# Editing a nanobody against a methyltransferase DNA-binding domain

The surface covered by the binder consisted of a helix bearing a lysine and two exposed leucines, the loop that follows it, and the edges of a neighbouring loop and helix. It belonged to a methylated-DNA-[protein]-cysteine S-methyltransferase DNA binding domain-containing protein from the Microgenomates group. All structures and binding changes described here were computed, and none was measured in the laboratory.

Target sequence: MQDQLKQRIIEIVKKIPAGKVATYGQIAEMVGIRDARMVARAISGNEDPEIPCHRLVKADGLLALNYSKGDWREDRKKLLLEGVGFLAERRVDLERSRCEY

Starting nanobody (VHH) sequence: QVQLQESGGGLVQAGGSLRLSCAASGTISSDFVDGWYRQAPGKQREWVAGILSDGDTAYADFVKGRFTISRDNAKNTVFLQMNSLKPEDTAVYYCNRHPYLESPEQGPWGKGTQVTVSS

Residues are numbered sequentially along each chain, without an antibody numbering scheme. In the starting model, binder Trp47, in the framework, lay against target Ala18, Leu81 and Glu82 and hydrogen-bonded to the Leu81 backbone. CDR1 placed Val33 on target Leu80. CDR2 supplied Leu52 and Ala58 to the leucine patch, and Asp54 and Asp56 to salt bridges with target Lys77. CDR3 reached target Leu80, Gly83, Ala88 and Arg96.

Each mutant carried two edits to the binder and was compared with the template, meaning the best design up to that point.

## Ile51Thr and Leu52Ile

The Ile51Thr/Leu52Ile mutant was predicted to bind on par with the template, which was retained. In CDR2, position 51 only grazed target Leu81 with either side chain. Ile52 still lay against target Lys77 and Leu81 but lost leucine's contact with Leu80, suggesting that this contact was dispensable.

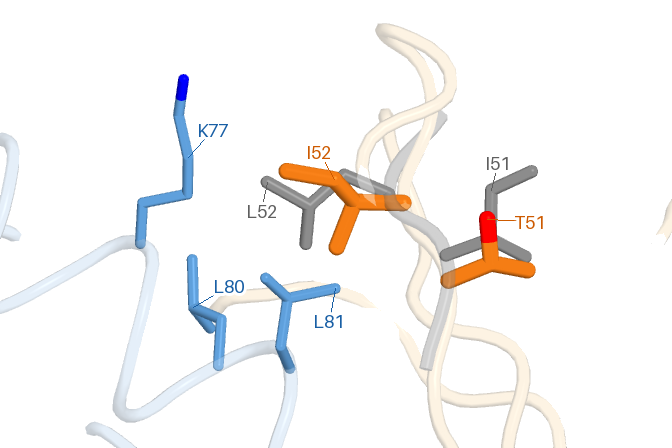
Leu52Ile and Ile51Thr beside target Lys77, Leu80 and Leu81, with old side chains in gray, new ones in orange and target residues in blue. Only one of the repeated predictions is pictured each time, with dashes for its possible hydrogen bonds; the text counts only contacts that most of the models share.

## Gly50Ile and Ser103Tyr

Gly50Ile with Ser103Tyr was flagged for a large predicted loss of affinity. Gly50, in CDR2, had lightly touched target Leu81, and Ser103, in CDR3, had rested on target Arg96. The mutant could not be placed reliably on the target. Both edits added bulk, so either might have crowded the interface.

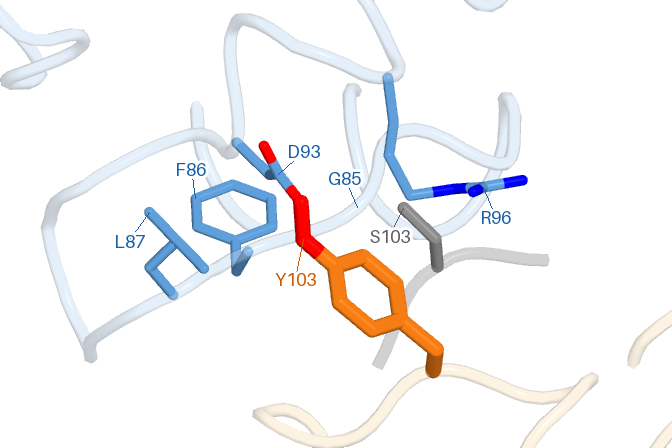
Ser103Tyr with target Gly85, Phe86, Leu87, Asp93 and Arg96.

## Gly50Trp and Thr57Leu

The affinity of the Gly50Trp/Thr57Leu mutant was estimated to be far below the template's. Both original CDR2 residues had merely brushed target Leu81, and the mutant gave no dependable complex. A light contact need not mean spare room: glycine may have allowed an approach too close for an indole ring.

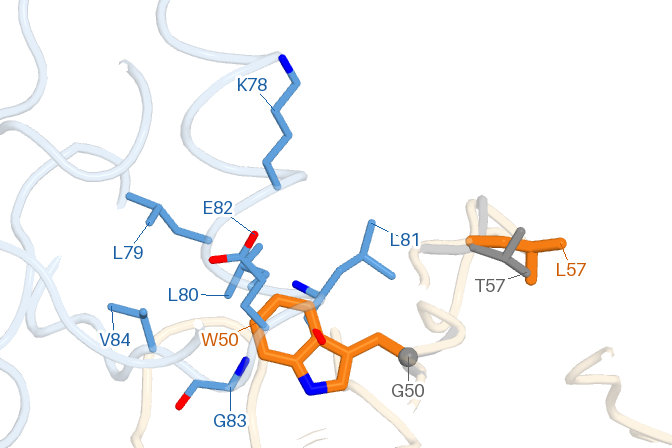
Gly50Trp and Thr57Leu, laid onto the template's pose, with target Lys78 through Val84.

## Ile51Trp and Ser103Lys

With Ile51Trp and Ser103Lys on the binder, predicted affinity fell sharply. No trustworthy binding arrangement emerged. Lysine would have brought a positive charge toward target Arg96, where serine had sat, while tryptophan might have distorted CDR2 near target Leu81. The two possibilities could not be separated.

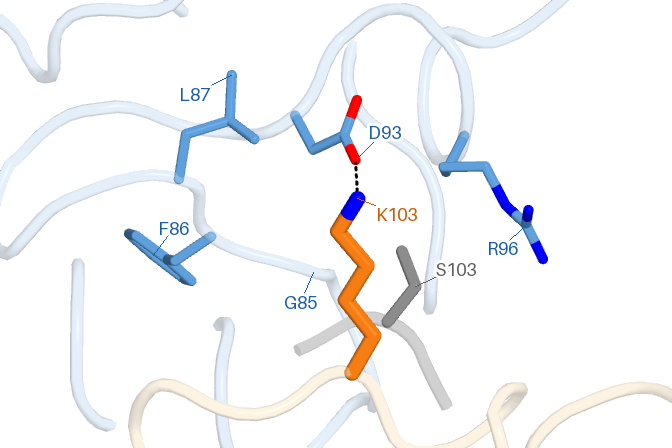
Ser103Lys with target Gly85, Phe86, Leu87, Asp93 and Arg96.

## Gly50Ser and Ser103Gly

Introducing Gly50Ser and Ser103Gly brought a decline in modelled binding. Ser50 settled against target Leu81 and hydrogen-bonded to its backbone. Gly103, lacking a side chain, gave up serine's packing on target Arg96 and only skimmed it and Gly83. The new bond evidently did not offset the costs, which may have included a floppier CDR3.

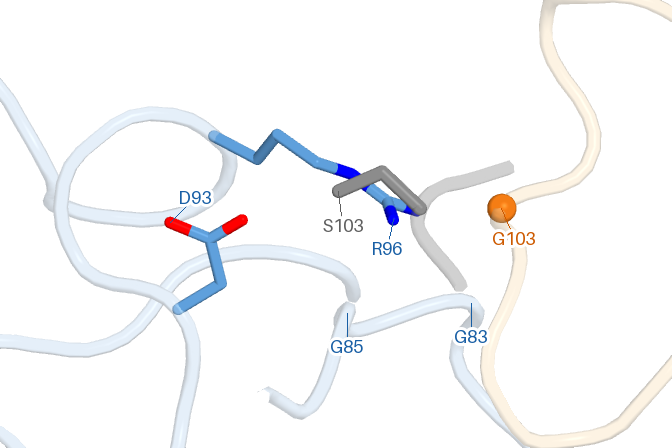
Ser103Gly with target Gly83, Gly85, Asp93 and Arg96.

## Tyr100Pro and Pro104Ala

Adding Tyr100Pro and Pro104Ala was expected to tighten binding, and this mutant became the template. In CDR3, Pro100 kept tyrosine's contact with target Leu80 and added a backbone-to-backbone hydrogen bond with target Phe86. Ala104 stayed against target Gly83 and formed a similar bond there. Binder His98 also met Gly83, while binder Leu101 left target Ala88.

Proline restricts the backbone and has no amide hydrogen to donate. Exchanging its positions may therefore have shaped CDR3 at 100 and freed a donor at 104, letting the loop pair with the target's main chain.

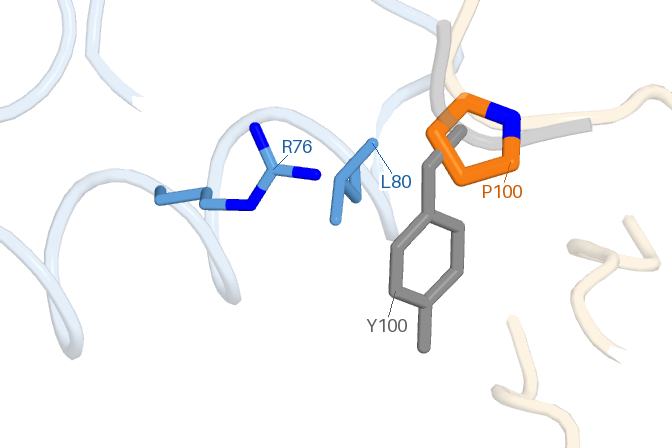
Tyr100Pro with target Arg76 and Leu80.

## His98Tyr and Ser103Thr

The His98Tyr/Ser103Thr mutant was predicted to bind far more weakly than the template. Tyr98 kept histidine's contact with target Gly83 and hydrogen-bonded to the backbones of Leu80 and Gly83. Thr103 grazed only target Phe86, whereas serine had skimmed Gly83 to Gly85, Arg96 and Ser97. Binder Pro100 and Ala104 both lost their backbone bonds, a trade that probably explained the setback.

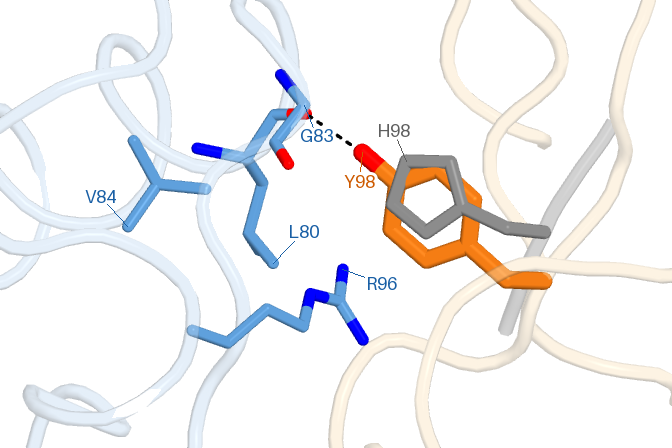
His98Tyr with target Leu80, Gly83, Val84 and Arg96.

## Leu101Val and Glu105Asp

Leu101Val with Glu105Asp registered a predicted gain in affinity, and both edits were carried forward. Each shortened a CDR3 side chain. Val101 lightly touched target Phe86, where leucine had brushed Phe86 and Leu87, and Asp105 preserved glutamate's salt bridge with target Lys20. These nearly unchanged contacts did not explain the gain.

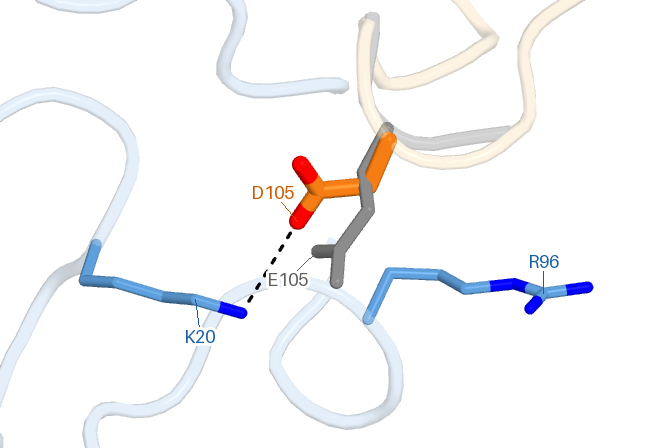
Glu105Asp with target Lys20 and Arg96.

## Val33Pro and Thr57Ser

For Val33Pro with Thr57Ser, estimated affinity was much lower than the template's. Pro33 still met target Leu80, and Ser57 still grazed target Leu81, but the binder shifted. Its His98 left target Gly83, and its Pro100 lost both Leu80 and the bond to Phe86. Proline may have bent CDR1 enough to unseat CDR3, although Ser57 could have contributed.

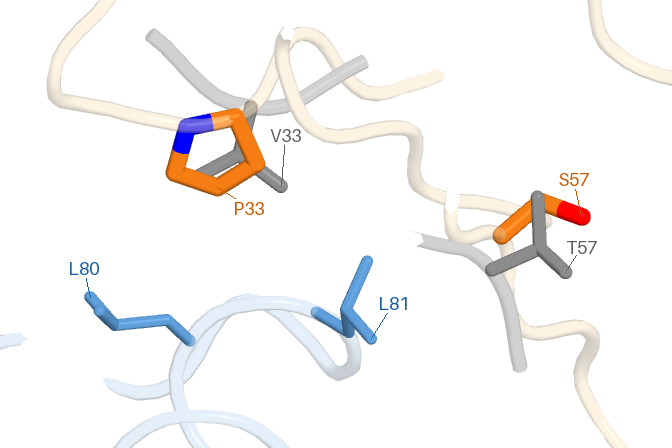
Val33Pro and Thr57Ser with target Leu80 and Leu81.

## Gly50Ser and Ala58Gly

With Gly50Ser and Ala58Gly in CDR2, predicted affinity dropped steeply. Position 50 now brushed target Leu80 instead of Leu81, and Gly58 lost most of alanine's contact with Leu81. The binder moved, taking Val33 off target Leu80 and costing Trp47 its Ala18 contact and its bond to the Leu81 backbone. New contacts with target Leu81, Gly83 and Ala88 apparently did not compensate.

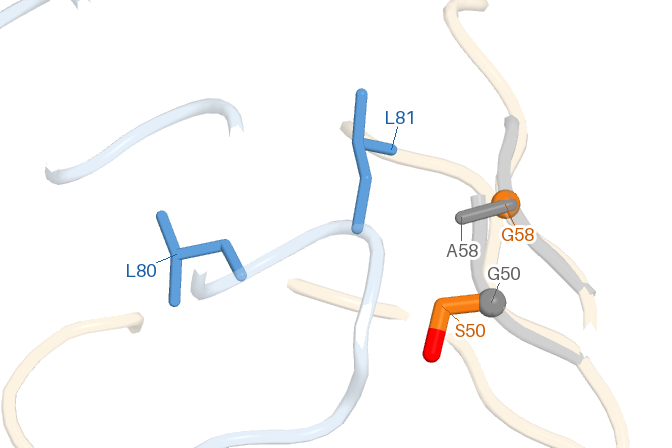
Ala58Gly and Gly50Ser with target Leu80 and Leu81, the old binder laid onto the new pose.

## Leu52Val and Asp56Gln

Introducing Leu52Val and Asp56Gln caused a severe decline in computed binding. Leu52 had lain across target Lys77 and Leu81, and Asp56 had paired with the lysine's charge. The mutant had no reliable placement. Valine is shorter and glutamine neutral, so the pair probably weakened both kinds of hold on the helix.

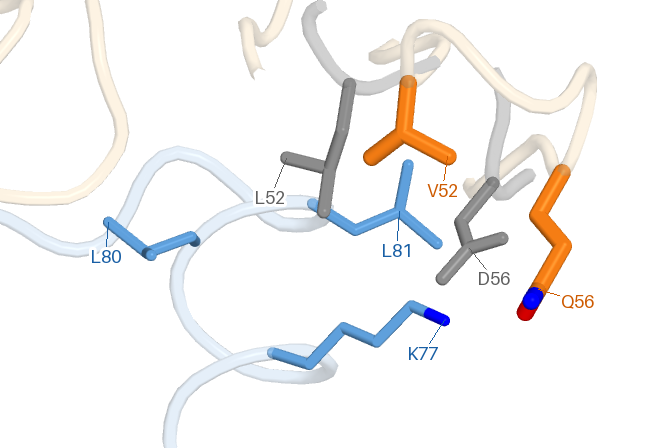
Leu52Val and Asp56Gln with target Lys77, Leu80 and Leu81.

## Asp54Leu and His98Asn

Adding Asp54Leu and His98Asn was expected to make binding much weaker. Asp54 had only grazed target Lys77 in this template, and Leu54 made no lasting contact. Asn98 left target Gly83 and just reached Leu80. As the binder shifted, its Trp47 exchanged target Leu81 for Gly19 and Gly83, and its Asp56 lost the Lys77 salt bridge. The damage thus extended well beyond the edited positions.

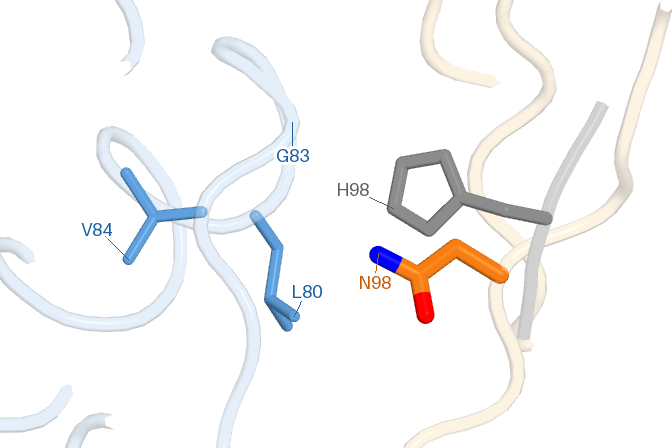
His98Asn with target Leu80, Gly83 and Val84.

## Leu52Thr and Pro100Thr

The Leu52Thr/Pro100Thr mutant was predicted to bind far less well than the template. Thr52 kept target Leu81 but no longer covered Lys77. Thr100 made a backbone hydrogen bond to target Arg76 in place of proline's Leu80 contact and Phe86 bond. Binder Val33 gained target Leu81, seemingly a poor return for losses in two loops.

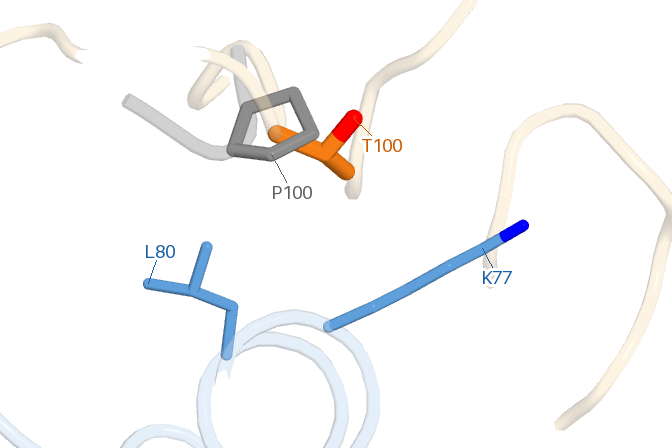
Pro100Thr with target Lys77 and Leu80, the old binder laid onto the new pose.

## Gly50Glu and Asp105Tyr

Gly50Glu with Asp105Tyr was flagged for a major predicted loss of affinity. No credible complex was obtained. Glutamate would have put bulk and charge beside the nonpolar target Leu81, and tyrosine could not reproduce aspartate's salt bridge with target Lys20. Either change could have been responsible.

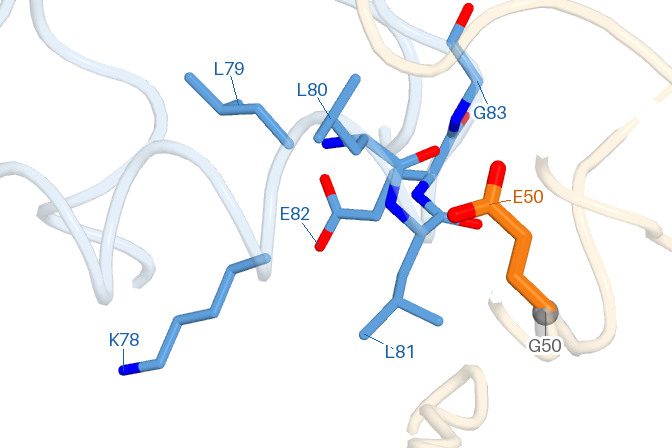
Gly50Glu, laid onto the template's pose, with target Lys78 through Gly83.

## Ser30Gly and Gln106Glu

The affinity of the Ser30Gly/Gln106Glu mutant was estimated to be lower than the template's. Position 30, in CDR1, had no persistent target contact before or after. Glu106, in CDR3, kept glutamine's packing against target Arg96 and added a salt bridge. The contacts did not account for the loss, though glycine might have loosened CDR1.

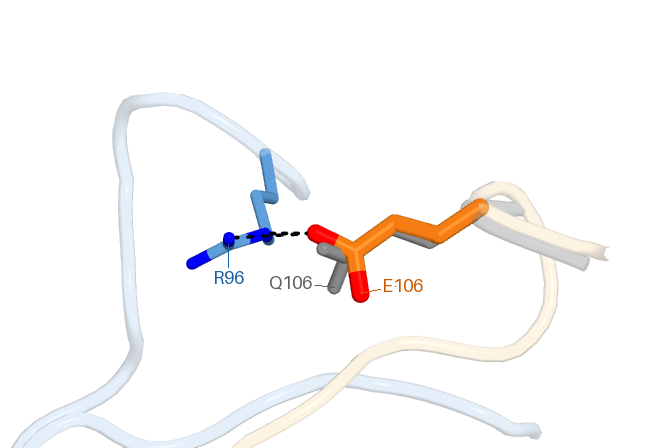
Gln106Glu with target Arg96.

## Ala58Gly and His98Arg

With Ala58Gly and His98Arg on the binder, predicted affinity increased, and this mutant became the template. Arg98 retained histidine's contact with target Gly83 and hydrogen-bonded to the backbones of Leu80 and Val84. Gly58 only skimmed target Leu81, and binder Pro100 ceased to lie against target Leu80.

Arginine's long, donor-rich side chain suits the carbonyl oxygens exposed where a helix ends. It was the likelier source of the gain, although neither edit was tested alone.

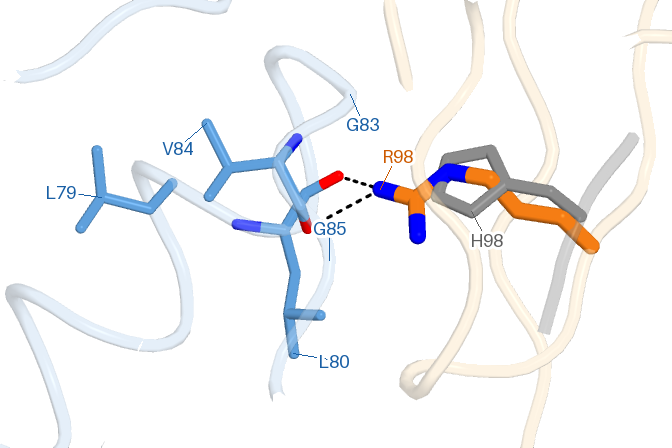
His98Arg with target Leu79, Leu80, Gly83, Val84 and Gly85.

## Gly50Phe and Ser103Gly

Introducing Gly50Phe and Ser103Gly led to a steep fall in modelled binding. Gly50 had grazed target Leu81 and Ser103 had rested on target Arg96, but the mutant found no convincing position. Gly103 had earlier allowed a complex alongside Ser50, albeit on another template, which cast suspicion on the bulky phenylalanine.

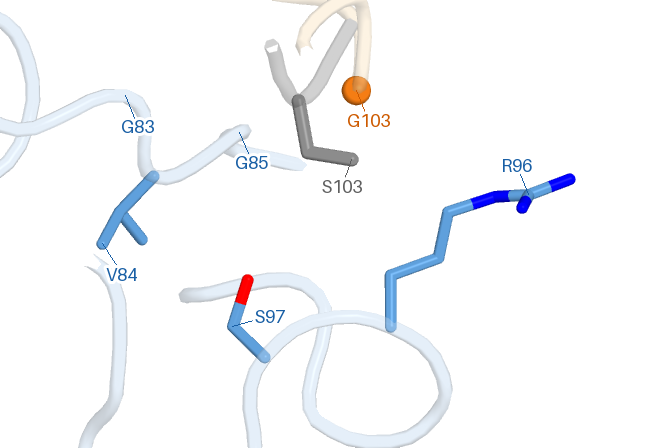
Ser103Gly, laid onto the template's pose, with target Gly83, Val84, Gly85, Arg96 and Ser97.

## Ile51Leu and Asp56Glu

Adding Ile51Leu and Asp56Glu was expected to make little difference to binding, and the template was kept. Leu51 brushed target Leu81 as isoleucine had. Glu56 maintained the salt bridge with target Lys77 and also lay against that residue, but approached the like-charged target Glu74. Extra packing and repulsion may have cancelled.

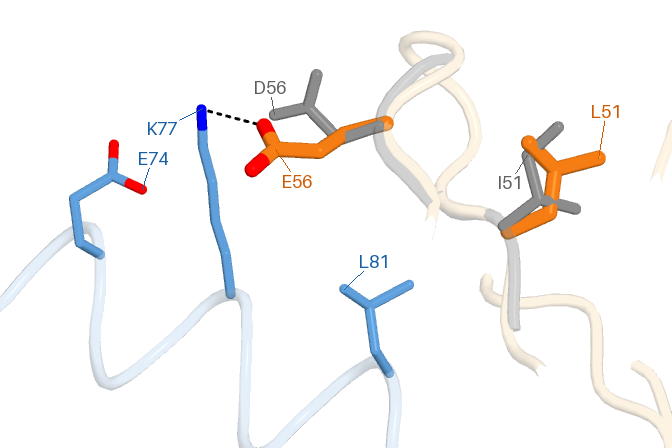
Asp56Glu and Ile51Leu with target Glu74, Lys77 and Leu81.

## Pro100Leu and Val101Leu

The Pro100Leu/Val101Leu mutant was predicted to bind more weakly than the template. Leu100 met target Leu80 but lost proline's backbone bond to Phe86. Leu101 took over that bond and pressed against Phe86, which valine had only grazed. Binder Asp54 also lost its salt bridge with target Lys77. That loss, or a less constrained CDR3, may have outweighed the added packing.

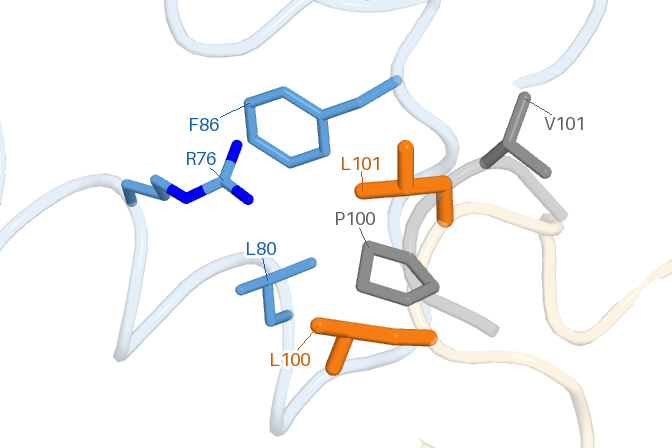
Pro100Leu and Val101Leu with target Arg76, Leu80 and Phe86.

## The final design

The best design carried Ala58Gly, His98Arg, Tyr100Pro, Leu101Val, Pro104Ala and Glu105Asp. It was predicted to bind far better than the starting nanobody, through a confidently modelled interface.

Final sequence: QVQLQESGGGLVQAGGSLRLSCAASGTISSDFVDGWYRQAPGKQREWVAGILSDGDTGYADFVKGRFTISRDNAKNTVFLQMNSLKPEDTAVYYCNRRPPVESADQGPWGKGTQVTVSS

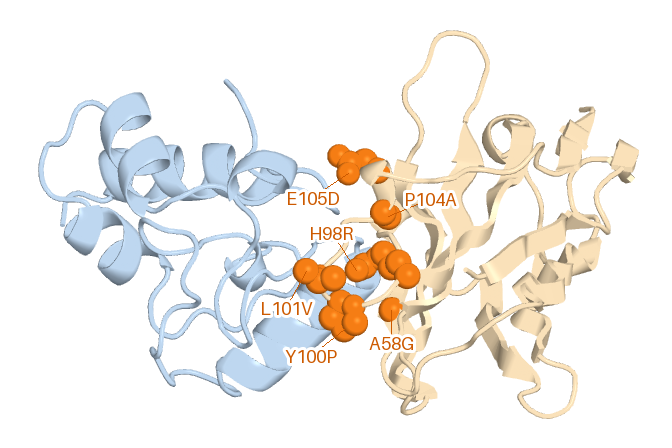
The final complex, with the target in pale blue, the binder in pale orange and side chains that differ from the start as orange spheres.

## What the target wants from a binder

On the helix, the predictions favored nonpolar cover for target Leu80 and Leu81, supplied by binder Val33, Trp47 and Leu52. Isoleucine was tolerated at 52, whereas mutants with valine or threonine fared badly. Target Lys77 called for acidic partners at binder 54 and 56, with glutamate acceptable at 56.

Along the following loop, the predictions favored hydrogen bonds to the target's main chain: binder Arg98 to Leu80 and Val84, Pro100 to Phe86, and Ala104 to Gly83. Binder Ser103 and Gln106 rested on target Arg96, and the shorter Val101 and Asp105 were preferred as a pair.

The predictions argued against replacing binder Gly50, especially with anything large, and against replacing Ser103 or placing proline at 33. Because edits always came in pairs, each of these preferences remained an inference. A new hydrogen bond or salt bridge was not sufficient in itself, and mutants that shifted the binder or broke its backbone pairing with the target loop were consistently predicted to bind less well.